# Point mutants of a nanobody designed against a PAAR repeat-containing protein

Target sequence, from a PAAR repeat-containing protein of Burkholderiaceae: MKRFDIVKGDTTTAGGVVQRGDSGDLLNGREQAYENDPVMCPACGSVGVIKCDGPRHSMTGPDGRQAALSDDLCICKCEPHPKLIASQSTSYTEV

Starting nanobody (VHH) sequence: EVQLVESGGGVVQPGGSLRLSCAASGFTVSGNAMYWYRQAAGIERELIASIFDMGDTYYVDSVKGRFTISRDNSENTMYLQMNSLRAEDTGLYYCAAVDLEDVLSNGHPADLYWGQGTLVTVSS

Co-folded model of the target and the binder:
Amino acid sequence: MKRFDIVKGDTTTAGGVVQRGDSGDLLNGREQAYENDPVMCPACGSVGVIKCDGPRHSMTGPDGRQAALSDDLCICKCEPHPKLIASQSTSYTEV
Amino acid sequence: EVQLVESGGGVVQPGGSLRLSCAASGFTVSGNAMYWYRQAAGIERELIASIFDMGDTYYVDSVKGRFTISRDNSENTMYLQMNSLRAEDTGLYYCAAVDLEDVLSNGHPADLYWGQGTLVTVSS
């Protein structure tokens, strides 16, 4: 199954927005996001973090954090935790 | 105690400009994340712009190219420069902030600090 890379500005199933990525790791001009990157979640009014979840090949960025993929979790105050939605389908990991 | 105080709202004509300010106390704007939200009547607050610890920014599509978020660390103040204003930009504009160390170090969500809001009315 394909799991797509996440970039700054990508959304969640609860309308959240990935707030930051790695400025040195661009995907089509947008910063690629990693575990623990902040996500603003308007549904619950909190800033949460990306939590990697599910099958993947290990892929870490310059600071050693795991790259975020589609369907990874936004750990905010929402219950259940929202999932990340990729805005692109050209860069992915097959797992 | 953290306080965020917005100012600079007012009445402008379509195509006009305004600059909003958010003065912070009990909270250091440098090294943290701050946000602008707006709320039109009968609608939930919506995030419109963000500025992060390293100065990187994010804008929603509806304001991209028209609004610019910035901060002045020496004045401990965040700004929103709003150009080419439209009637749909009318609303109550809120400053919000989060302690990024609290979020990033603990790996769990943190609540936003909120200002009281400043009203922007765009009318012909």

Residues are numbered sequentially along each chain, not by an antibody scheme. The site lies mostly on the target's strands, which present the nonpolar side chains of Val17, Pro38, Met40, Val47, Val49 and Ile75, as well as Asn36. Target loops add Gln19, Cys76 and the positively charged Lys8, Arg20 and Lys77.

In the starting design, the binder's CDR2 faces target Lys8, Gln19 and Arg20, its CDR1 and nearby framework cover Met40, and its CDR3 spans Asn36, Val47 and Lys77. Each mutant is compared with the template, meaning the best design up to that point. All structures and binding outcomes here are computed predictions, and none comes from an assay.

## Val103→Tyr

With Val103→Tyr in CDR3, the nanobody is predicted to bind worse. The valine rests against target Val47, whereas the tyrosine mutant cannot be placed reliably on the target. A long, rigid ring with a polar tip may fit poorly where a compact aliphatic group sat. The starting design remains the template.

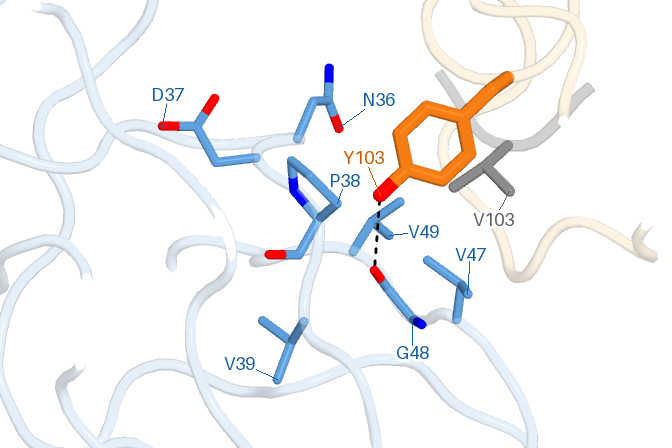
Val103→Tyr, with the old side chain in gray, the new one in orange and target residues, including Pro38, Val47 and Val49, in blue. Throughout, dashed lines are the polar contacts of just the one model drawn; the text follows the consensus of the predictions, so the two can differ.

## His108→Arg

The CDR3 mutation His108→Arg leaves computed binding about the same. Histidine has no consistent partner on the target, and arginine only grazes target Val47. The added positive charge forms no salt bridge, which may be why it matters so little. The mutation is not kept.

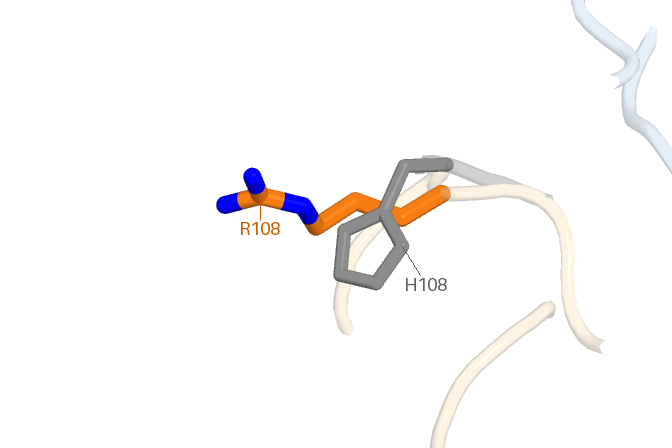
His108→Arg on the binder, with no target residue near enough to be drawn.

## His108→Gly

Removing the same side chain, by His108→Gly, gives a mutant that ranks about level with the template. The glycine comes just within reach of target Val47, Val49 and Ile75. Since the histidine had no lasting contact, there is apparently little to lose, and these marginal approaches seem to add little. The template is unchanged.

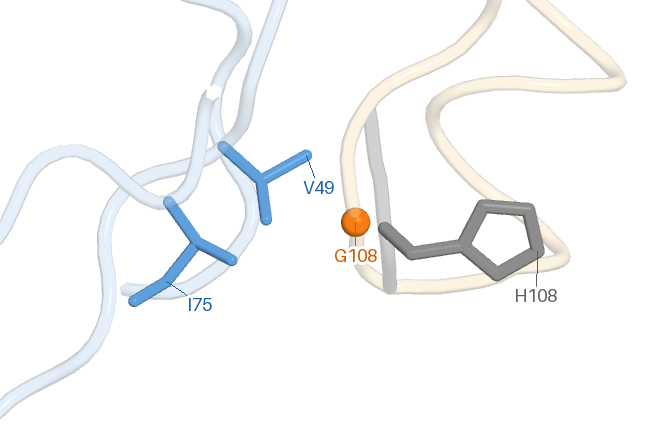
His108→Gly beside target Val49 and Ile75.

## Val103→Leu

The modelled interaction gets much stronger with Val103→Leu in CDR3. Leucine retains the valine's contact with target Val47 and extends to Val49. Elsewhere, binder Tyr58 gains a contact with target Gln19.

Leucine is one carbon larger than valine and branches farther from the backbone, so it probably covers more of this nonpolar strand. Given the tyrosine result, the position seems to reward added reach in a flexible aliphatic form, and size alone is not enough. This mutant becomes the template.

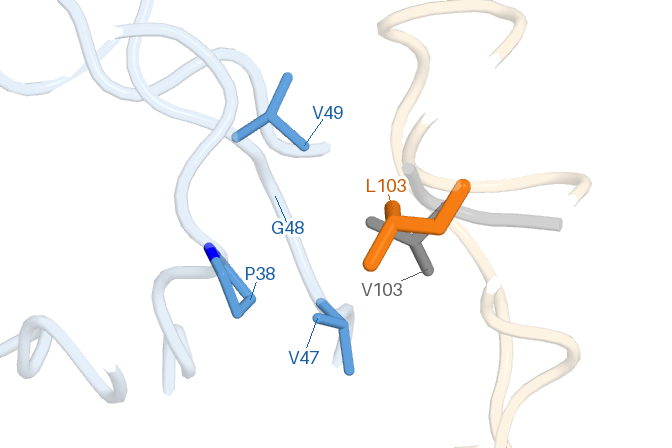
Val103→Leu with target Pro38, Val47, Gly48 and Val49.

## Asp56→Asn

Computed binding goes down sharply with Asp56→Asn in CDR2. In the template, the aspartate forms a salt bridge with target Arg20, while the mutant has no dependable bound arrangement. Asparagine is almost the same size and shape but is neutral, which points to the negative charge as the important feature. The template keeps Asp56.

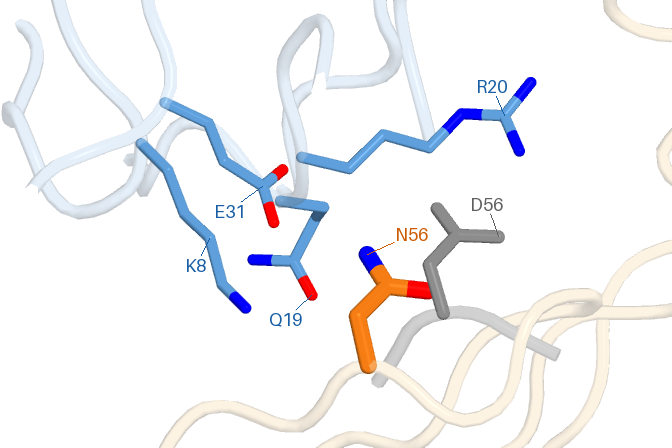
Asp56→Asn with the target's Lys8, Gln19, Arg20 and Glu31.

## Asp56→Trp

The Asp56→Trp mutant ranks far worse than the template. It gives up the carboxylate that pairs with target Arg20, and its position on the target becomes uncertain. An indole ring can in principle stack against arginine, but nothing here suggests that it can stand in for the salt bridge. The mutation is set aside.

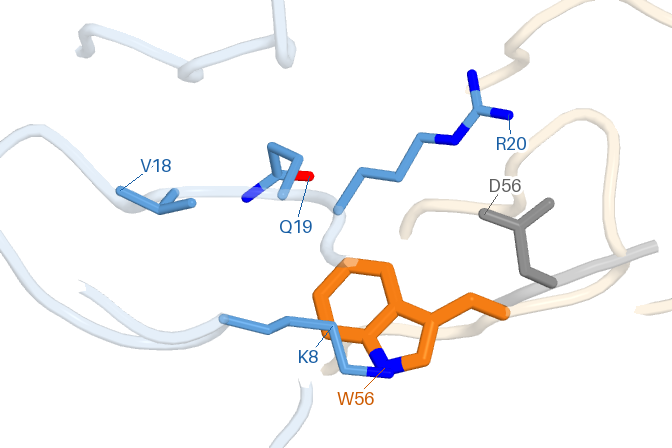
Asp56→Trp near target Lys8, Val18, Gln19 and Arg20.

## Asp56→Pro

A nanobody carrying Asp56→Pro is predicted to bind much worse. Proline cannot make the aspartate's salt bridge to target Arg20, and no well-defined complex emerges. Its ring may also strain CDR2, but the loss of charge is common to asparagine, tryptophan and proline and is the simplest explanation for all three. Asp56 stays.

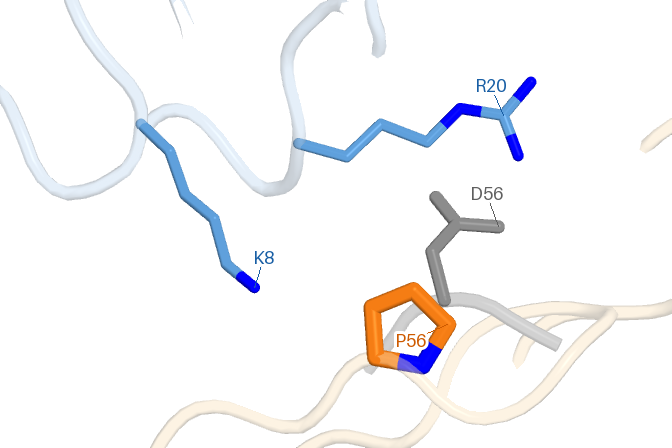
Asp56→Pro with target Lys8 and Arg20.

## Thr57→Asp

Thr57→Asp, at the neighboring CDR2 position, makes the modelled interaction far weaker. The threonine is linked to target Lys8 by a backbone hydrogen bond, and the mutant's placement is too uncertain to assign contacts.

An acid near a lysine might look attractive, but a backbone bond depends on the local shape of the chain. The β-branched threonine favors an extended conformation, which aspartate may support less well. The template retains Thr57.

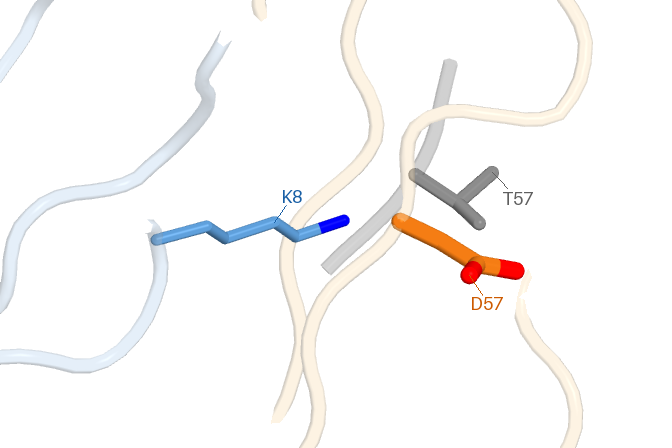
Thr57→Asp next to target Lys8.

## Tyr35→Leu

The CDR1 mutant Tyr35→Leu ranks worse. Leucine lies against target Met40 as the tyrosine does, but the nanobody shifts on the target. Binder Tyr37 leaves Met40 and hydrogen-bonds to the backbone of target Gly45, while binder Phe52 comes into contact with Met40. Binder Ser50 loses its hydrogen bond to target Gln19, and binder Asp56 switches its salt bridge from target Arg20 to Lys8.

One reading is that the smaller side chain reaches Met40 only if the binder moves, and that the new contacts do not repay those lost. Tyr35 is retained.

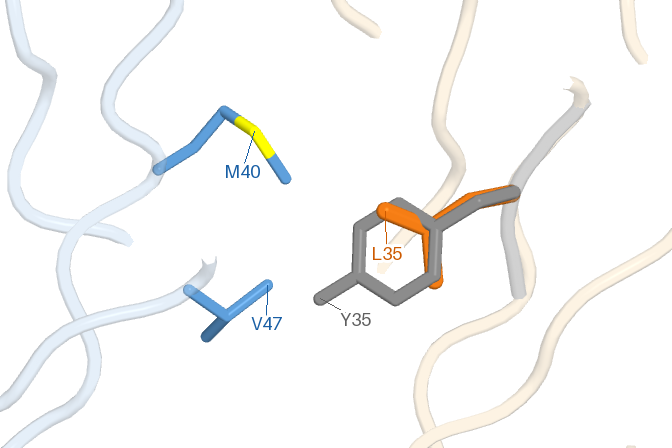
Tyr35→Leu with target Met40 and Val47, the old binder superimposed on the new pose.

## Asp53→Gly

With Asp53→Gly in CDR2, computed binding drops steeply. Like binder Asp56, this aspartate forms a salt bridge with target Arg20, and the glycine mutant settles into no convincing orientation. Glycine both removes the charge and loosens the backbone, and either effect could contribute. Asp56 alone appears unable to compensate, and the mutation is rejected.

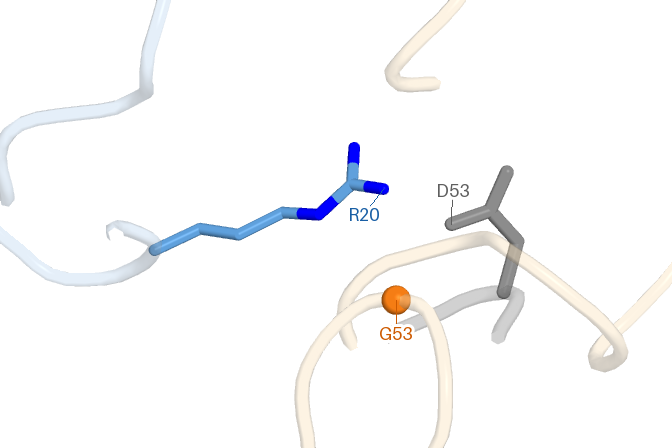
Asp53→Gly with target Arg20.

## Tyr58→Gln

The Tyr58→Gln mutant, also in CDR2, is predicted to bind far worse. The tyrosine lies across target Lys8, Val17 and Gln19, whereas the glutamine version yields no trustworthy complex. A broad ring can cover both a valine and the hydrocarbon portions of long polar side chains, a role that the narrower, more polar glutamine probably cannot fill. The template keeps Tyr58.

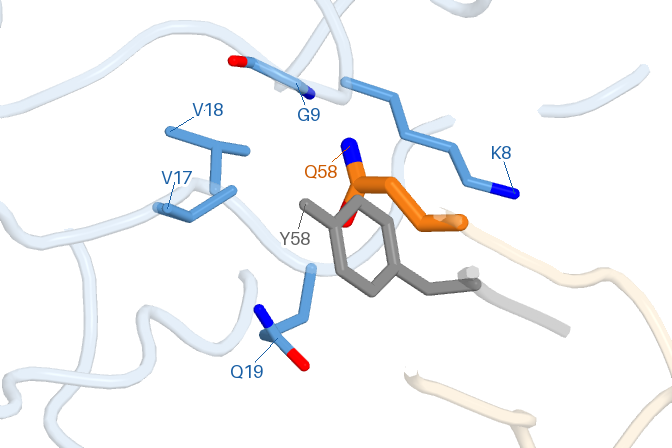
Tyr58→Gln among target Lys8, Gly9, Val17, Val18 and Gln19.

## Gly107→Ile

The modelled interaction gets weaker with Gly107→Ile in CDR3. Glycine only skims target Asn36, Val49 and Ile75. Isoleucine makes fuller contact with Asn36, but the backbone hydrogen bond between binder Leu104 and that same target residue disappears. The bulky side chain probably displaces the loop, exchanging a well-placed polar bond for a less useful contact. Gly107 remains in the template.

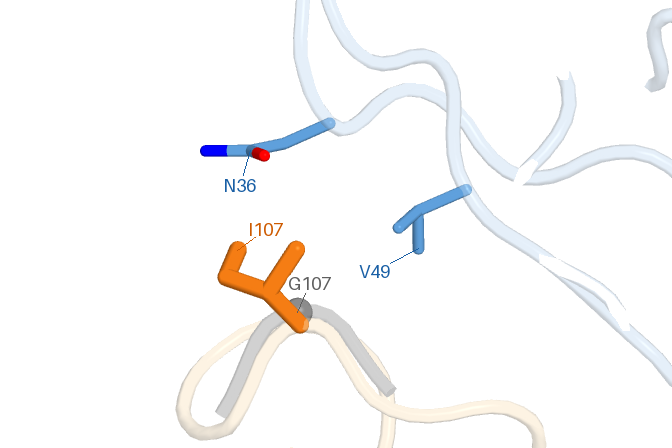
Gly107→Ile beside target Asn36 and Val49.

## Gly31→Glu

Computed binding goes up with Gly31→Glu in the binder's CDR1. Neither glycine nor glutamate makes a persistent contact with the target, so the contacts do not explain the gain. A less flexible loop or longer-range attraction to the basic residues of the site is possible, but both are conjecture. The mutation joins Leu103 in the new template.

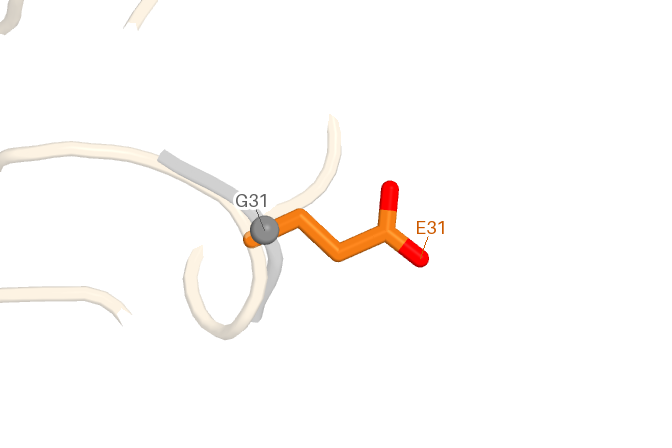
Gly31→Glu on the binder, with no target residue within drawing distance.

## Phe52→Leu

Phe52→Leu in CDR2 ranks far below the template. The phenylalanine sits against target Gln19, Arg20 and Pro38, and with leucine the binding orientation is unresolved. Flat aromatic faces pair well with proline rings and with amide and guanidinium groups, so hydrophobicity alone is probably insufficient here. Phe52 is kept.

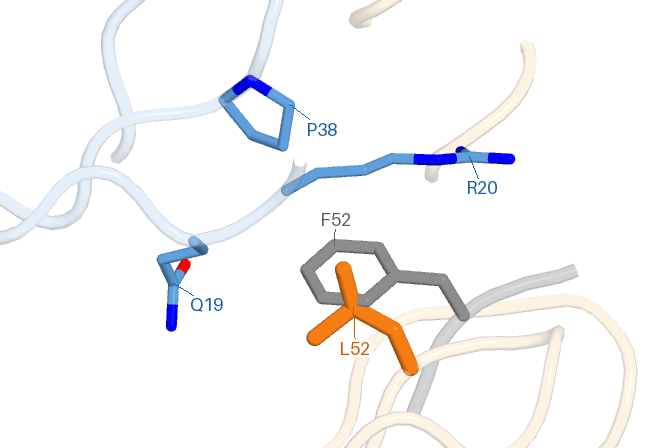
Phe52→Leu with target Gln19, Arg20 and Pro38.

## His108→Gly with Glu31 and Leu103

Made in the current template, His108→Gly is predicted to bind better. The histidine now brushes target Val47, while glycine lightly meets Val49 and Ile75. Such faint contacts do not account for the gain, although glycine may let CDR3 settle more comfortably.

The same mutation is neutral in the starting design, so its value appears to depend on the surrounding sequence. Binder Leu103 shares its loop, but no mutant separates the influence of Leu103 from that of Glu31. Gly108 is carried forward.

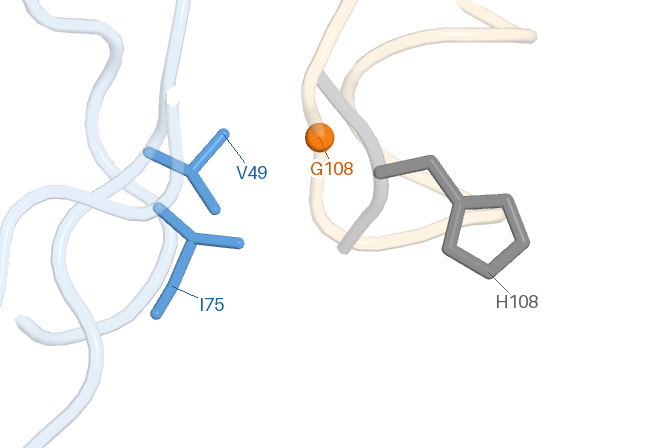
His108→Gly with target Val49 and Ile75.

## Asp111→Trp

The CDR3 mutation Asp111→Trp greatly weakens the modelled interaction. The aspartate forms a salt bridge with target Lys77, whereas tryptophan lies against Gly45, Ser46 and Lys77. Glycine and serine offer a large ring little hydrophobic surface, so the wider contact probably cannot make up for the lost charge pair. The template keeps Asp111.

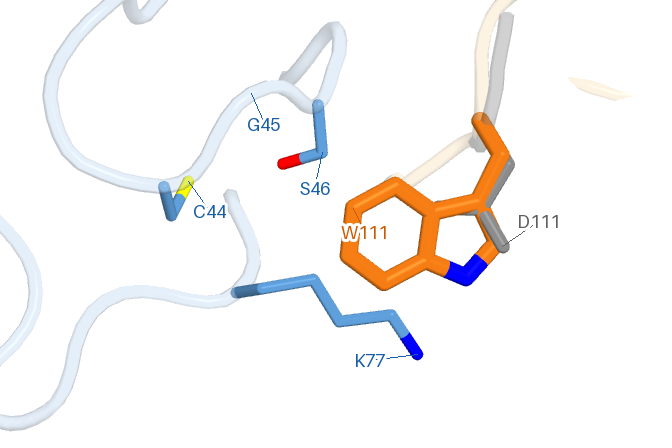
Asp111→Trp near target Cys44, Gly45, Ser46 and Lys77.

## The resulting design

The best design of the series carries Gly31→Glu, Val103→Leu and His108→Gly. It is predicted to bind far better than the starting nanobody, and its interface is modelled with confidence.

Final sequence: EVQLVESGGGVVQPGGSLRLSCAASGFTVSENAMYWYRQAAGIERELIASIFDMGDTYYVDSVKGRFTISRDNSENTMYLQMNSLRAEDTGLYYCAAVDLEDLLSNGGPADLYWGQGTLVTVSS

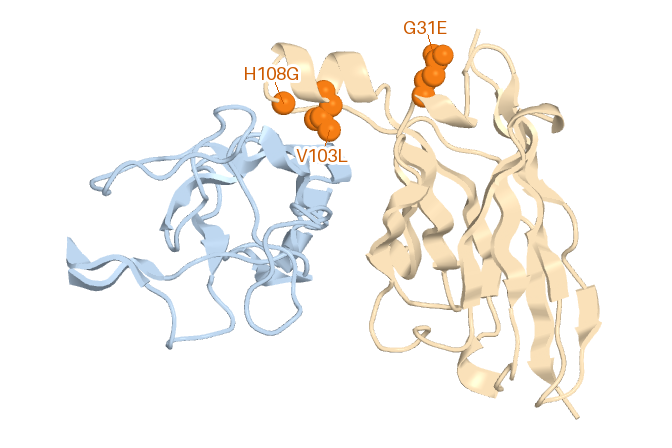
The whole final complex, with the target in pale blue, the binder in pale orange and the side chains that differ from the start as orange spheres.

## What the predictions favor against this target

At the target's basic loops, the predictions favor acidic and aromatic partners. Binder Asp53 and Asp56 pair with target Arg20, and binder Asp111 with target Lys77. The binder's Phe52 ring covers target Gln19, Arg20 and Pro38, and its Tyr58 covers Lys8, Val17 and Gln19. Every replacement tried at these binder positions lowers computed binding greatly.

Over the nonpolar strands, the predictions favor hydrophobic side chains of matching shape. At binder position 103, leucine is preferred to valine or tyrosine, and in the final design it spans target Val47, Gly48 and Val49. At position 35, tyrosine is preferred to leucine against target Met40. Binder Tyr37, Leu47, Val98 and Leu112 complete the cover of target Met40 and Val47, and binder Pro109 meets target Ile75, Cys76 and Lys77, although no mutant tests these five residues.

Hydrogen bonds join binder Ser50 to target Gln19 and, through backbone atoms, binder Thr57, Leu104 and Ala110 to target Lys8, Asn36 and Val47, respectively. The preferred binder keeps threonine at 57 and glycine at 107. It also has glycine at 108 and glutamate at 31, for reasons the contacts leave open.

The changes to avoid, by these predictions, are removing a paired acid, replacing an interface ring with a smaller side chain, adding bulk at binder position 107, and placing an acid at position 57 merely because a target lysine is near.